# Designing a minibinder against glutaredoxin

The target is glutaredoxin: MPAIDIYTQPGCPYCIRAVRLLTQKGVPFNEINAPHGTPERAESTSRSGGRTTVPQIFIDNTPIGGCDDLMALERAGRLDTLLGKD

The starting binder, 63 residues long, is: SEEEFLELVKPYIEYIAKELKQLSKEEAKELLELYMKDLEEYPKYAKDLINKLTEKIKREVIS

Structure prediction before any mutation:
Amino acid sequence: MPAIDIYTQPGCPYCIRAVRLLTQKGVPFNEINAPHGTPERAESTSRSGGRTTVPQIFIDNTPIGGCDDLMALERAGRLDTLLGKD
Amino acid sequence: SEEEFLELVKPYIEYIAKELKQLSKEEAKELLELYMKDLEEYPKYAKDLINKLTEKIKREVIS
Repeated sequence: MPAIDIYTQPGCPYCIRAVRLLTQKGVPFNEINAPHGTPERAESTSRSGGRTTVPQIFIDNTPIGGCDDLMALERAGRLDTLLGKD
Repeated sequence: SEEEFLELVKPYIEYIAKELKQLSKEEAKELLELYMKDLEEYPKYAKDLINKLTEKIKREVIS
């Protein structure tokens, strides 16, 4: 099963959308609370190669991007494979 | 939907305002700038609401 990390911030609309999609997929994932000014936000920025926004999603340490990138994979029918469902 | 997204934006910005009120004016200004940079990537249809609410924050919290 792949390791799935998502960095979020409370109340962020894009974070809510991304978490909702992952939850609907029924796979385990690690939601990391990363408000501005925290070590977790700095970690998200470093792992993404400089993206300072949330959400940031990683599958097996591969940066997927943010909410729009996750949704694009779903629209293309490629997300289930990355999540290890097929 | 756009409507569903807009209904999430308002409480998010109000939550931000509450966080900023816990800080000194200098700290609140710095943190607001980080949030404003995040919000710049939001869709055009949300910009009027974002601008209205963030101008209120600037007036009530920072000025």

All structures and binding effects described here are computed, not measured.

## Helices 1 and 2 and the loop at the target surface

Round 1 tries Y15F+P43Y, and predicted affinity decreases sharply. In the starting binder, Y15 on helix 1 rests against target P10, while loop residue P43 grazes target Y14. The mutations remove a hydroxyl and replace a rigid proline with a bulky aromatic. The variant has no reliable placement on the target, and neither change can be blamed alone.

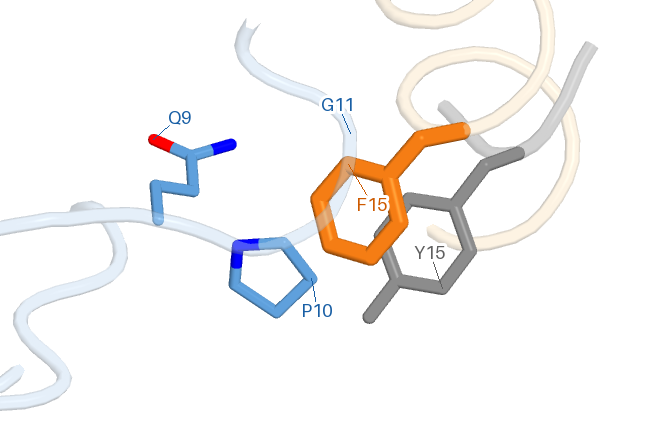
Y15F near target Q9, P10 and G11, with the old side chain gray, the new one orange and target residues blue. These views use one predicted model apiece and draw its polar contacts as dashes; the text counts only contacts that most of the models share.

With Y15I+D38N+Y42W in round 2, predicted binding is much weaker. Binder D38, on helix 2, normally hydrogen-bonds to target H36 and forms a salt bridge with target R41, which neutral asparagine cannot reproduce. The binder also loses its ring against target P10 and enlarges the loop side chain that covers target P13 and Y14. No dependable complex emerges to separate these effects.

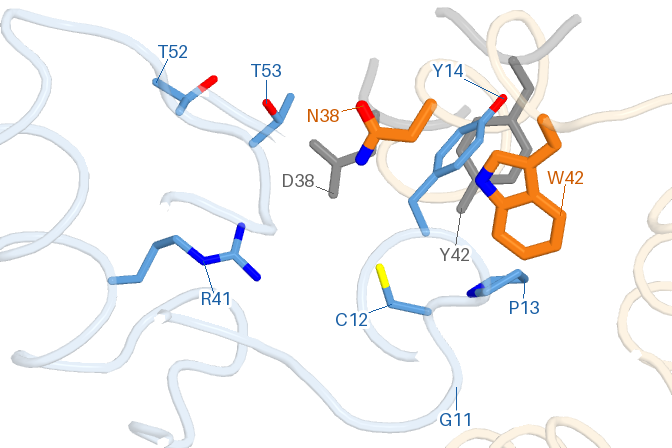
Y42W and D38N, with target residues including P13, Y14 and R41.

Round 3, F5K+L34F, is predicted to destabilize the complex severely. Binder F5 lies across target P13, Y14 and R17, and binder L34 leans on target H36. Lysine would bring a positive charge near an arginine, and phenylalanine may crowd the histidine, though the variant's position is too uncertain to confirm either idea.

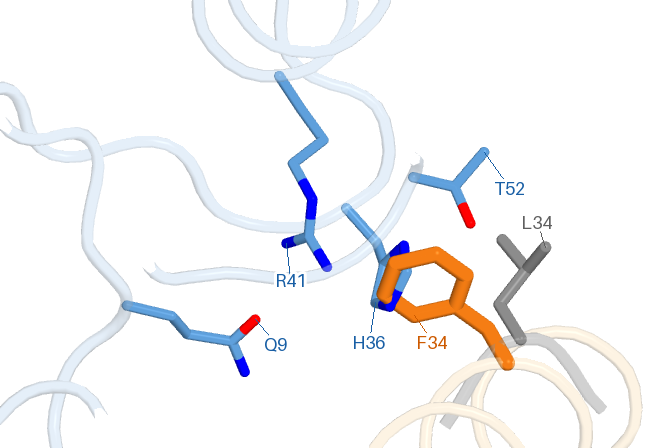
L34F laid onto the earlier design's pose, near target Q9, H36 and R41.

Computed binding also goes down steeply for F5M+Y35T+D38T in round 4. Binder Y35 ordinarily hydrogen-bonds to target Q9 and packs against both Q9 and H36. Threonine is probably too short to replace it, and lacks the charge of D38, while methionine removes the ring at position 5. The variant finds no convincing pose, so the starting design remains the current lead.

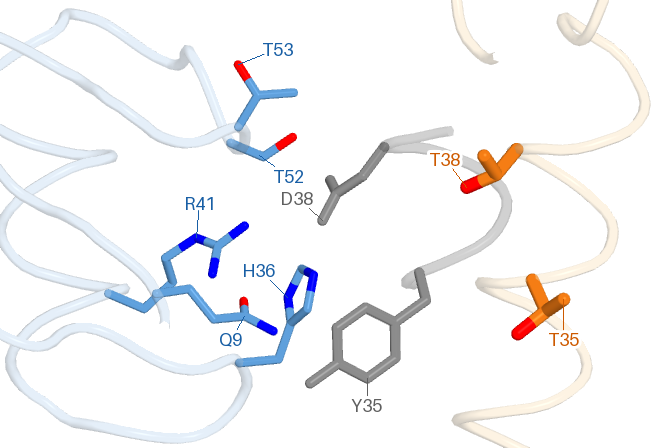
D38T and Y35T laid onto the earlier design's pose, near target Q9, H36 and R41.

## Around target P13, and helix 2 away from the interface

Round 5 makes the single mutation Y12F, and predicted affinity increases. Binder Y12, on helix 1, hydrogen-bonds to target Q9 and lies over target G11, C12 and P13. Phenylalanine gives up that bond but keeps the packing and extends it to Q9. This largely nonpolar patch seems to suit a plain ring, perhaps because the hydrogen bond does not repay the cost of stripping water from the hydroxyl. The variant becomes the current lead.

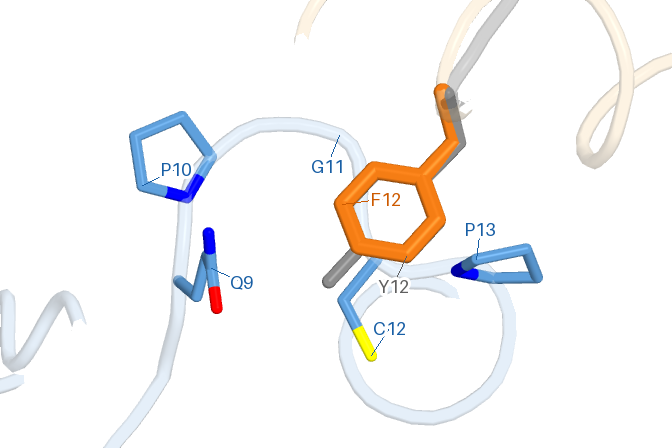
Y12F beside target Q9, G11, C12 and P13.

For F12Y+L39F+P43S in round 6, the predicted effect is strongly negative. The hydroxyl returns to the ring covering target G11 to P13, undoing the previous gain. Binder L39 has no lasting target contact, and serine may loosen the loop beside target Y14. Without a trustworthy pose, each mutation's share is unclear.

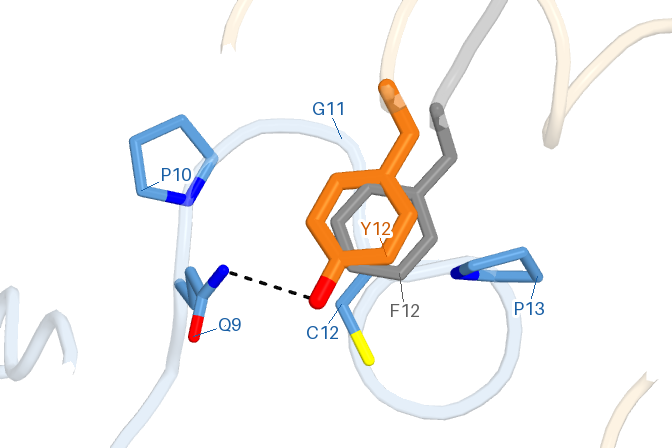
F12Y beside target Q9, G11, C12 and P13.

Round 7 tests F5W alone, and predicted binding is far weaker. In the current lead, F5 touches target P13 and Y14; tryptophan keeps both and also reaches target R17. The contacts therefore do not explain the loss, although the larger ring may fit less comfortably.

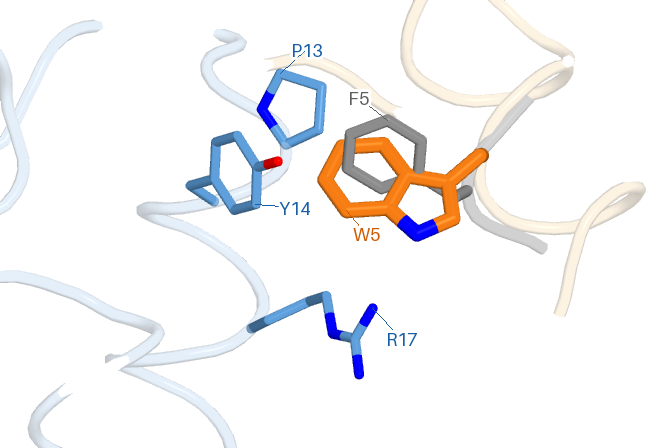
F5W with target P13, Y14 and R17.

E30K+L39F, in round 8, is predicted to stabilize the complex, and both mutations are carried forward. Neither helix 2 position holds a contact with the target, before or after. The charge reversal or the larger hydrophobic side chain might act through the binder's own structure, but their contributions cannot be separated.

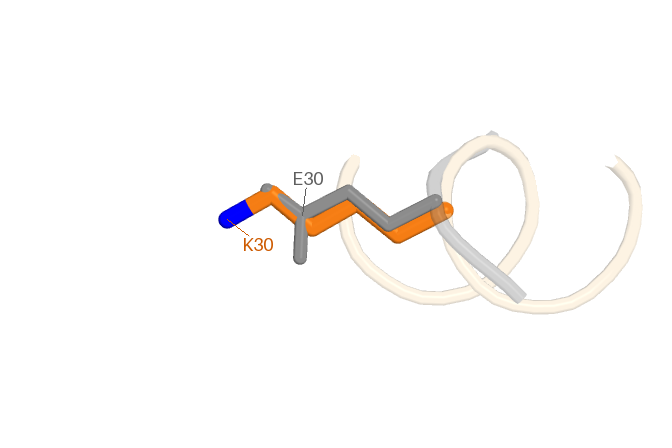
E30K, with no target residue close enough to draw.

In round 9, L8I+P43K sends computed binding sharply down. Binder L8, on helix 1, nestles against target P13 and I16. Isoleucine is similarly hydrophobic but branches nearer the backbone, which could spoil that fit. Losing the loop proline beside target Y14 could equally be responsible, and the variant cannot be placed with confidence.

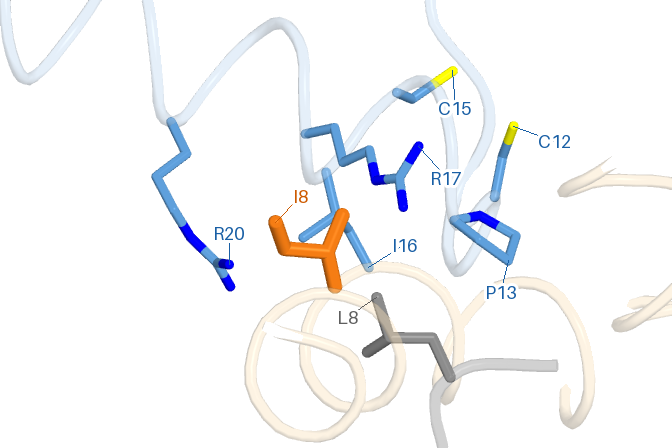
L8I laid onto the earlier design's pose, near target P13, I16 and R17.

## The supporting helices, the loop beside target Y14 and the salt bridge

Round 10 introduces P11N+K52E+L53G, and predicted affinity increases greatly. Binder position 11 is on helix 1 and the others are on helix 3; none engages the target steadily in either design, so direct contacts offer no explanation. Removing a proline might relax the helix that carries L8 and F12, but no variant tests this alone. All three mutations join the current lead.

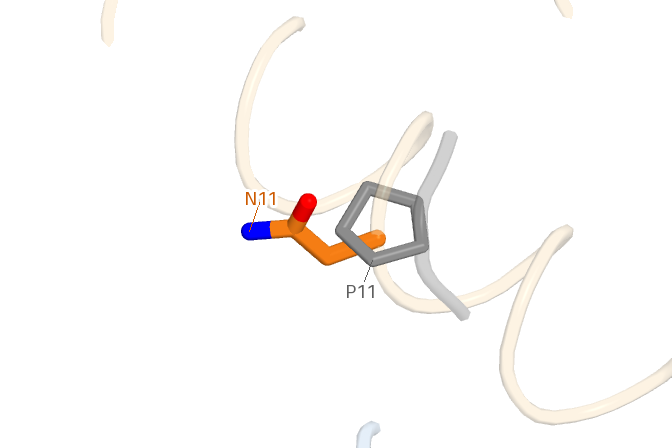
P11N, with no target residue near enough to show.

Round 11 pairs A17Y+P43A, and predicted binding is much weaker. Binder position 17, on helix 1, has no regular target partner either way, and alanine loses the proline's light touch on target Y14. Binder E41 now packs against that tyrosine and makes a backbone hydrogen bond to it, suggesting a local rearrangement that fails to compensate.

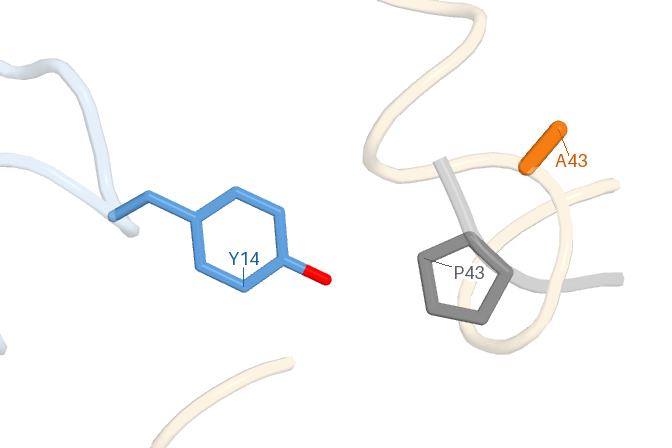
P43A beside target Y14.

The predicted effect of K29R+P43A+K47Q in round 12 is strongly negative. Of these binder residues, only P43 reaches the target, at Y14; K29 on helix 2 and K47 on helix 3 make no sustained contact. The modelled pose is too uncertain to interpret further.

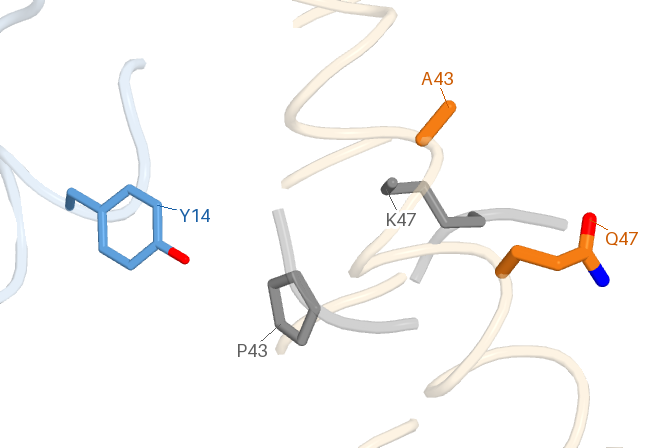
P43A and K47Q laid onto the earlier design's pose, with target Y14.

Round 13 tries D38S by itself, and computed binding goes down. The binder's aspartate hydrogen-bonds to target H36 and pairs with target R41, whereas serine holds neither. It is presumably too short for the histidine, and it offers the arginine no countercharge.

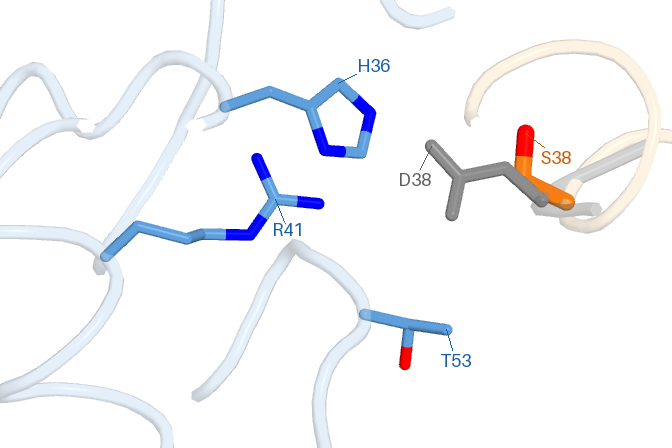
D38S with target H36, R41 and T53.

I13R+P43A, in round 14, is predicted to destabilize the complex greatly. Neither new side chain settles on the target, but the interface shifts. Binder Y42 leaves target P13, packs against target T53 and hydrogen-bonds to the backbone of target V54, while binder Y45 meets target D68. These new contacts appear to be a poor exchange.

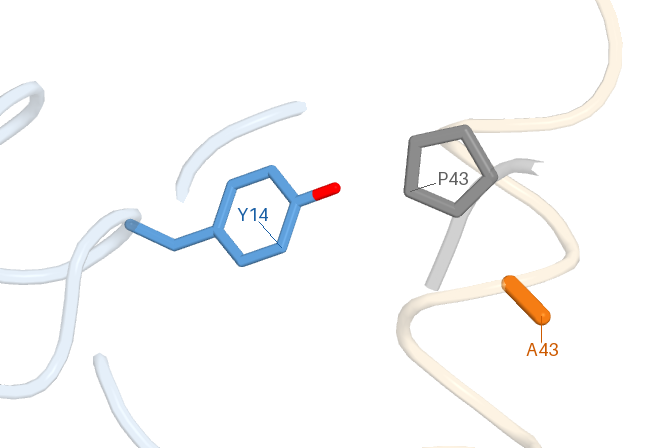
P43A with target Y14.

Predicted affinity decreases steeply with P43A+T54I in round 15. Binder position 54, on helix 3, stays out of the interface, and the touch between binder position 43 and target Y14 disappears. Binder Y42 again trades target P13 for the V54 backbone, while binder E41 and Y45 pick up target T53 and Y14, respectively. The repeated shift points toward the shared loop mutation.

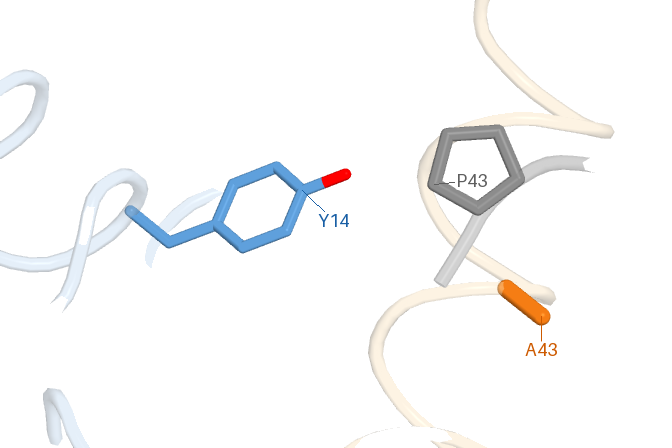
P43A shown next to target Y14.

Round 16 combines I13R+M36E+P43A, and predicted binding is far weaker. Binder I13 and M36 have no steady target partners, so charging them may instead disturb the binder's helix packing, on top of losing the proline near target Y14. No credible pose is available to check this.

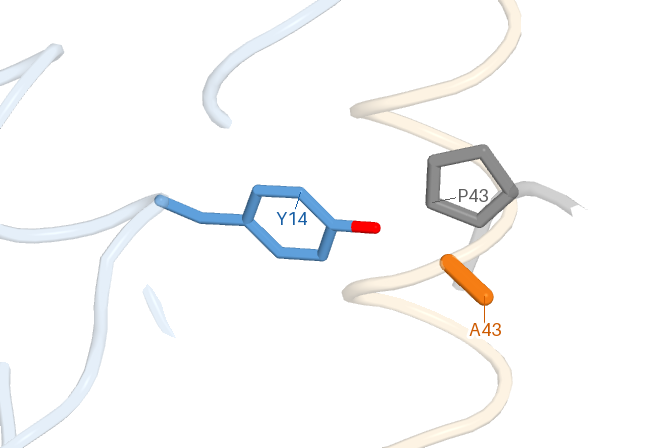
P43A and target Y14 in close-up.

With K29R alone in round 17, predicted affinity is essentially unchanged. Lysine and arginine are both positive, and neither engages the target from this binder position. The current lead keeps its lysine.

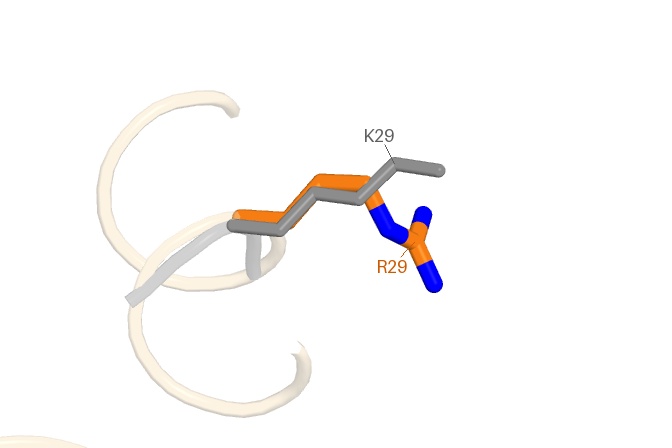
K29R, with no target residue within drawing range.

Round 18 tests K29R+P43A, and computed binding goes down sharply. Since K29R alone makes little difference, P43A is the likely cause. Alanine loses the glancing contact with target Y14, binder Y42 again abandons target P13 for the V54 backbone, and binder E41 meets target T53. Proline restricts backbone motion, so its job may be to hold the loop in shape.

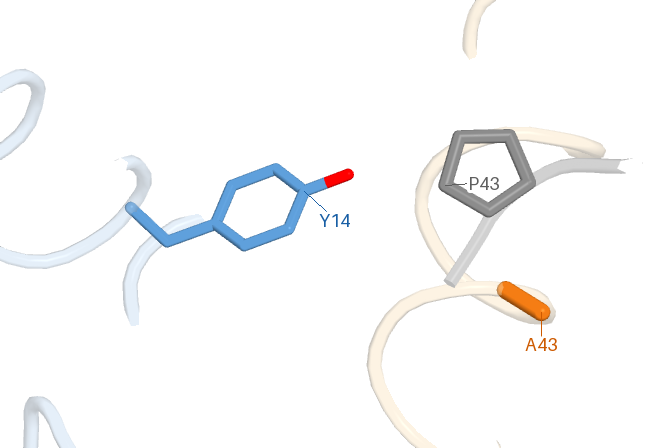
P43A alongside target Y14.

## The interface as a whole

The best design is the one from round 10, carrying P11N+Y12F+E30K+L39F+K52E+L53G. Its predicted binding is much stronger than that of the starting binder, and its interface is modelled with confidence.

Its sequence is: SEEEFLELVKNFIEYIAKELKQLSKEEAKKLLELYMKDFEEYPKYAKDLINEGTEKIKREVIS

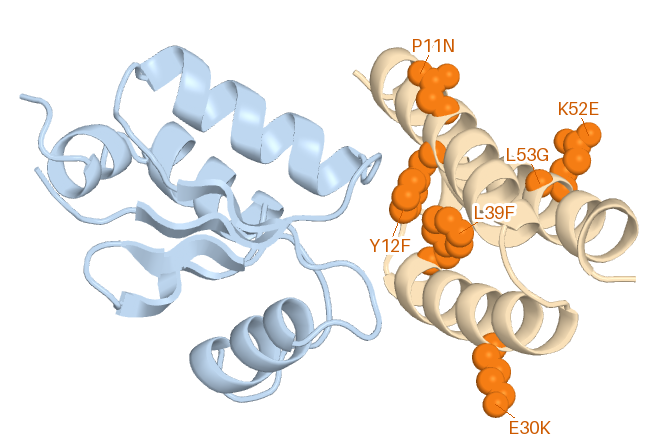
The final complex, with the target pale blue, the binder pale orange and side chains that differ from the start as orange spheres.

The predictions favor a hydrophobic cover around target P13, supplied by binder F5, L8, F12 and Y42, with binder Y15 against target P10. Phenylalanine is preferred to tryptophan at position 5 and to tyrosine at position 12. The case for leucine at 8 and tyrosine at 15 and 42 is less direct, because they change only alongside other residues.

On helix 2, the favored design places the aliphatic L31 and L34 against target H36, and uses Y35 both to pack and to hydrogen-bond with target Q9. At binder position 38, the predictions favor aspartate, able to engage target H36 and R41, over a short neutral side chain.

They also favor keeping binder P43. It hardly meets the target, yet every variant that replaces it has much weaker predicted binding, even when new contacts form. Mutations away from the interface can raise predicted affinity, but those that remove this proline, pull binder Y42 off target P13 or break the salt bridge to target R41 are best avoided.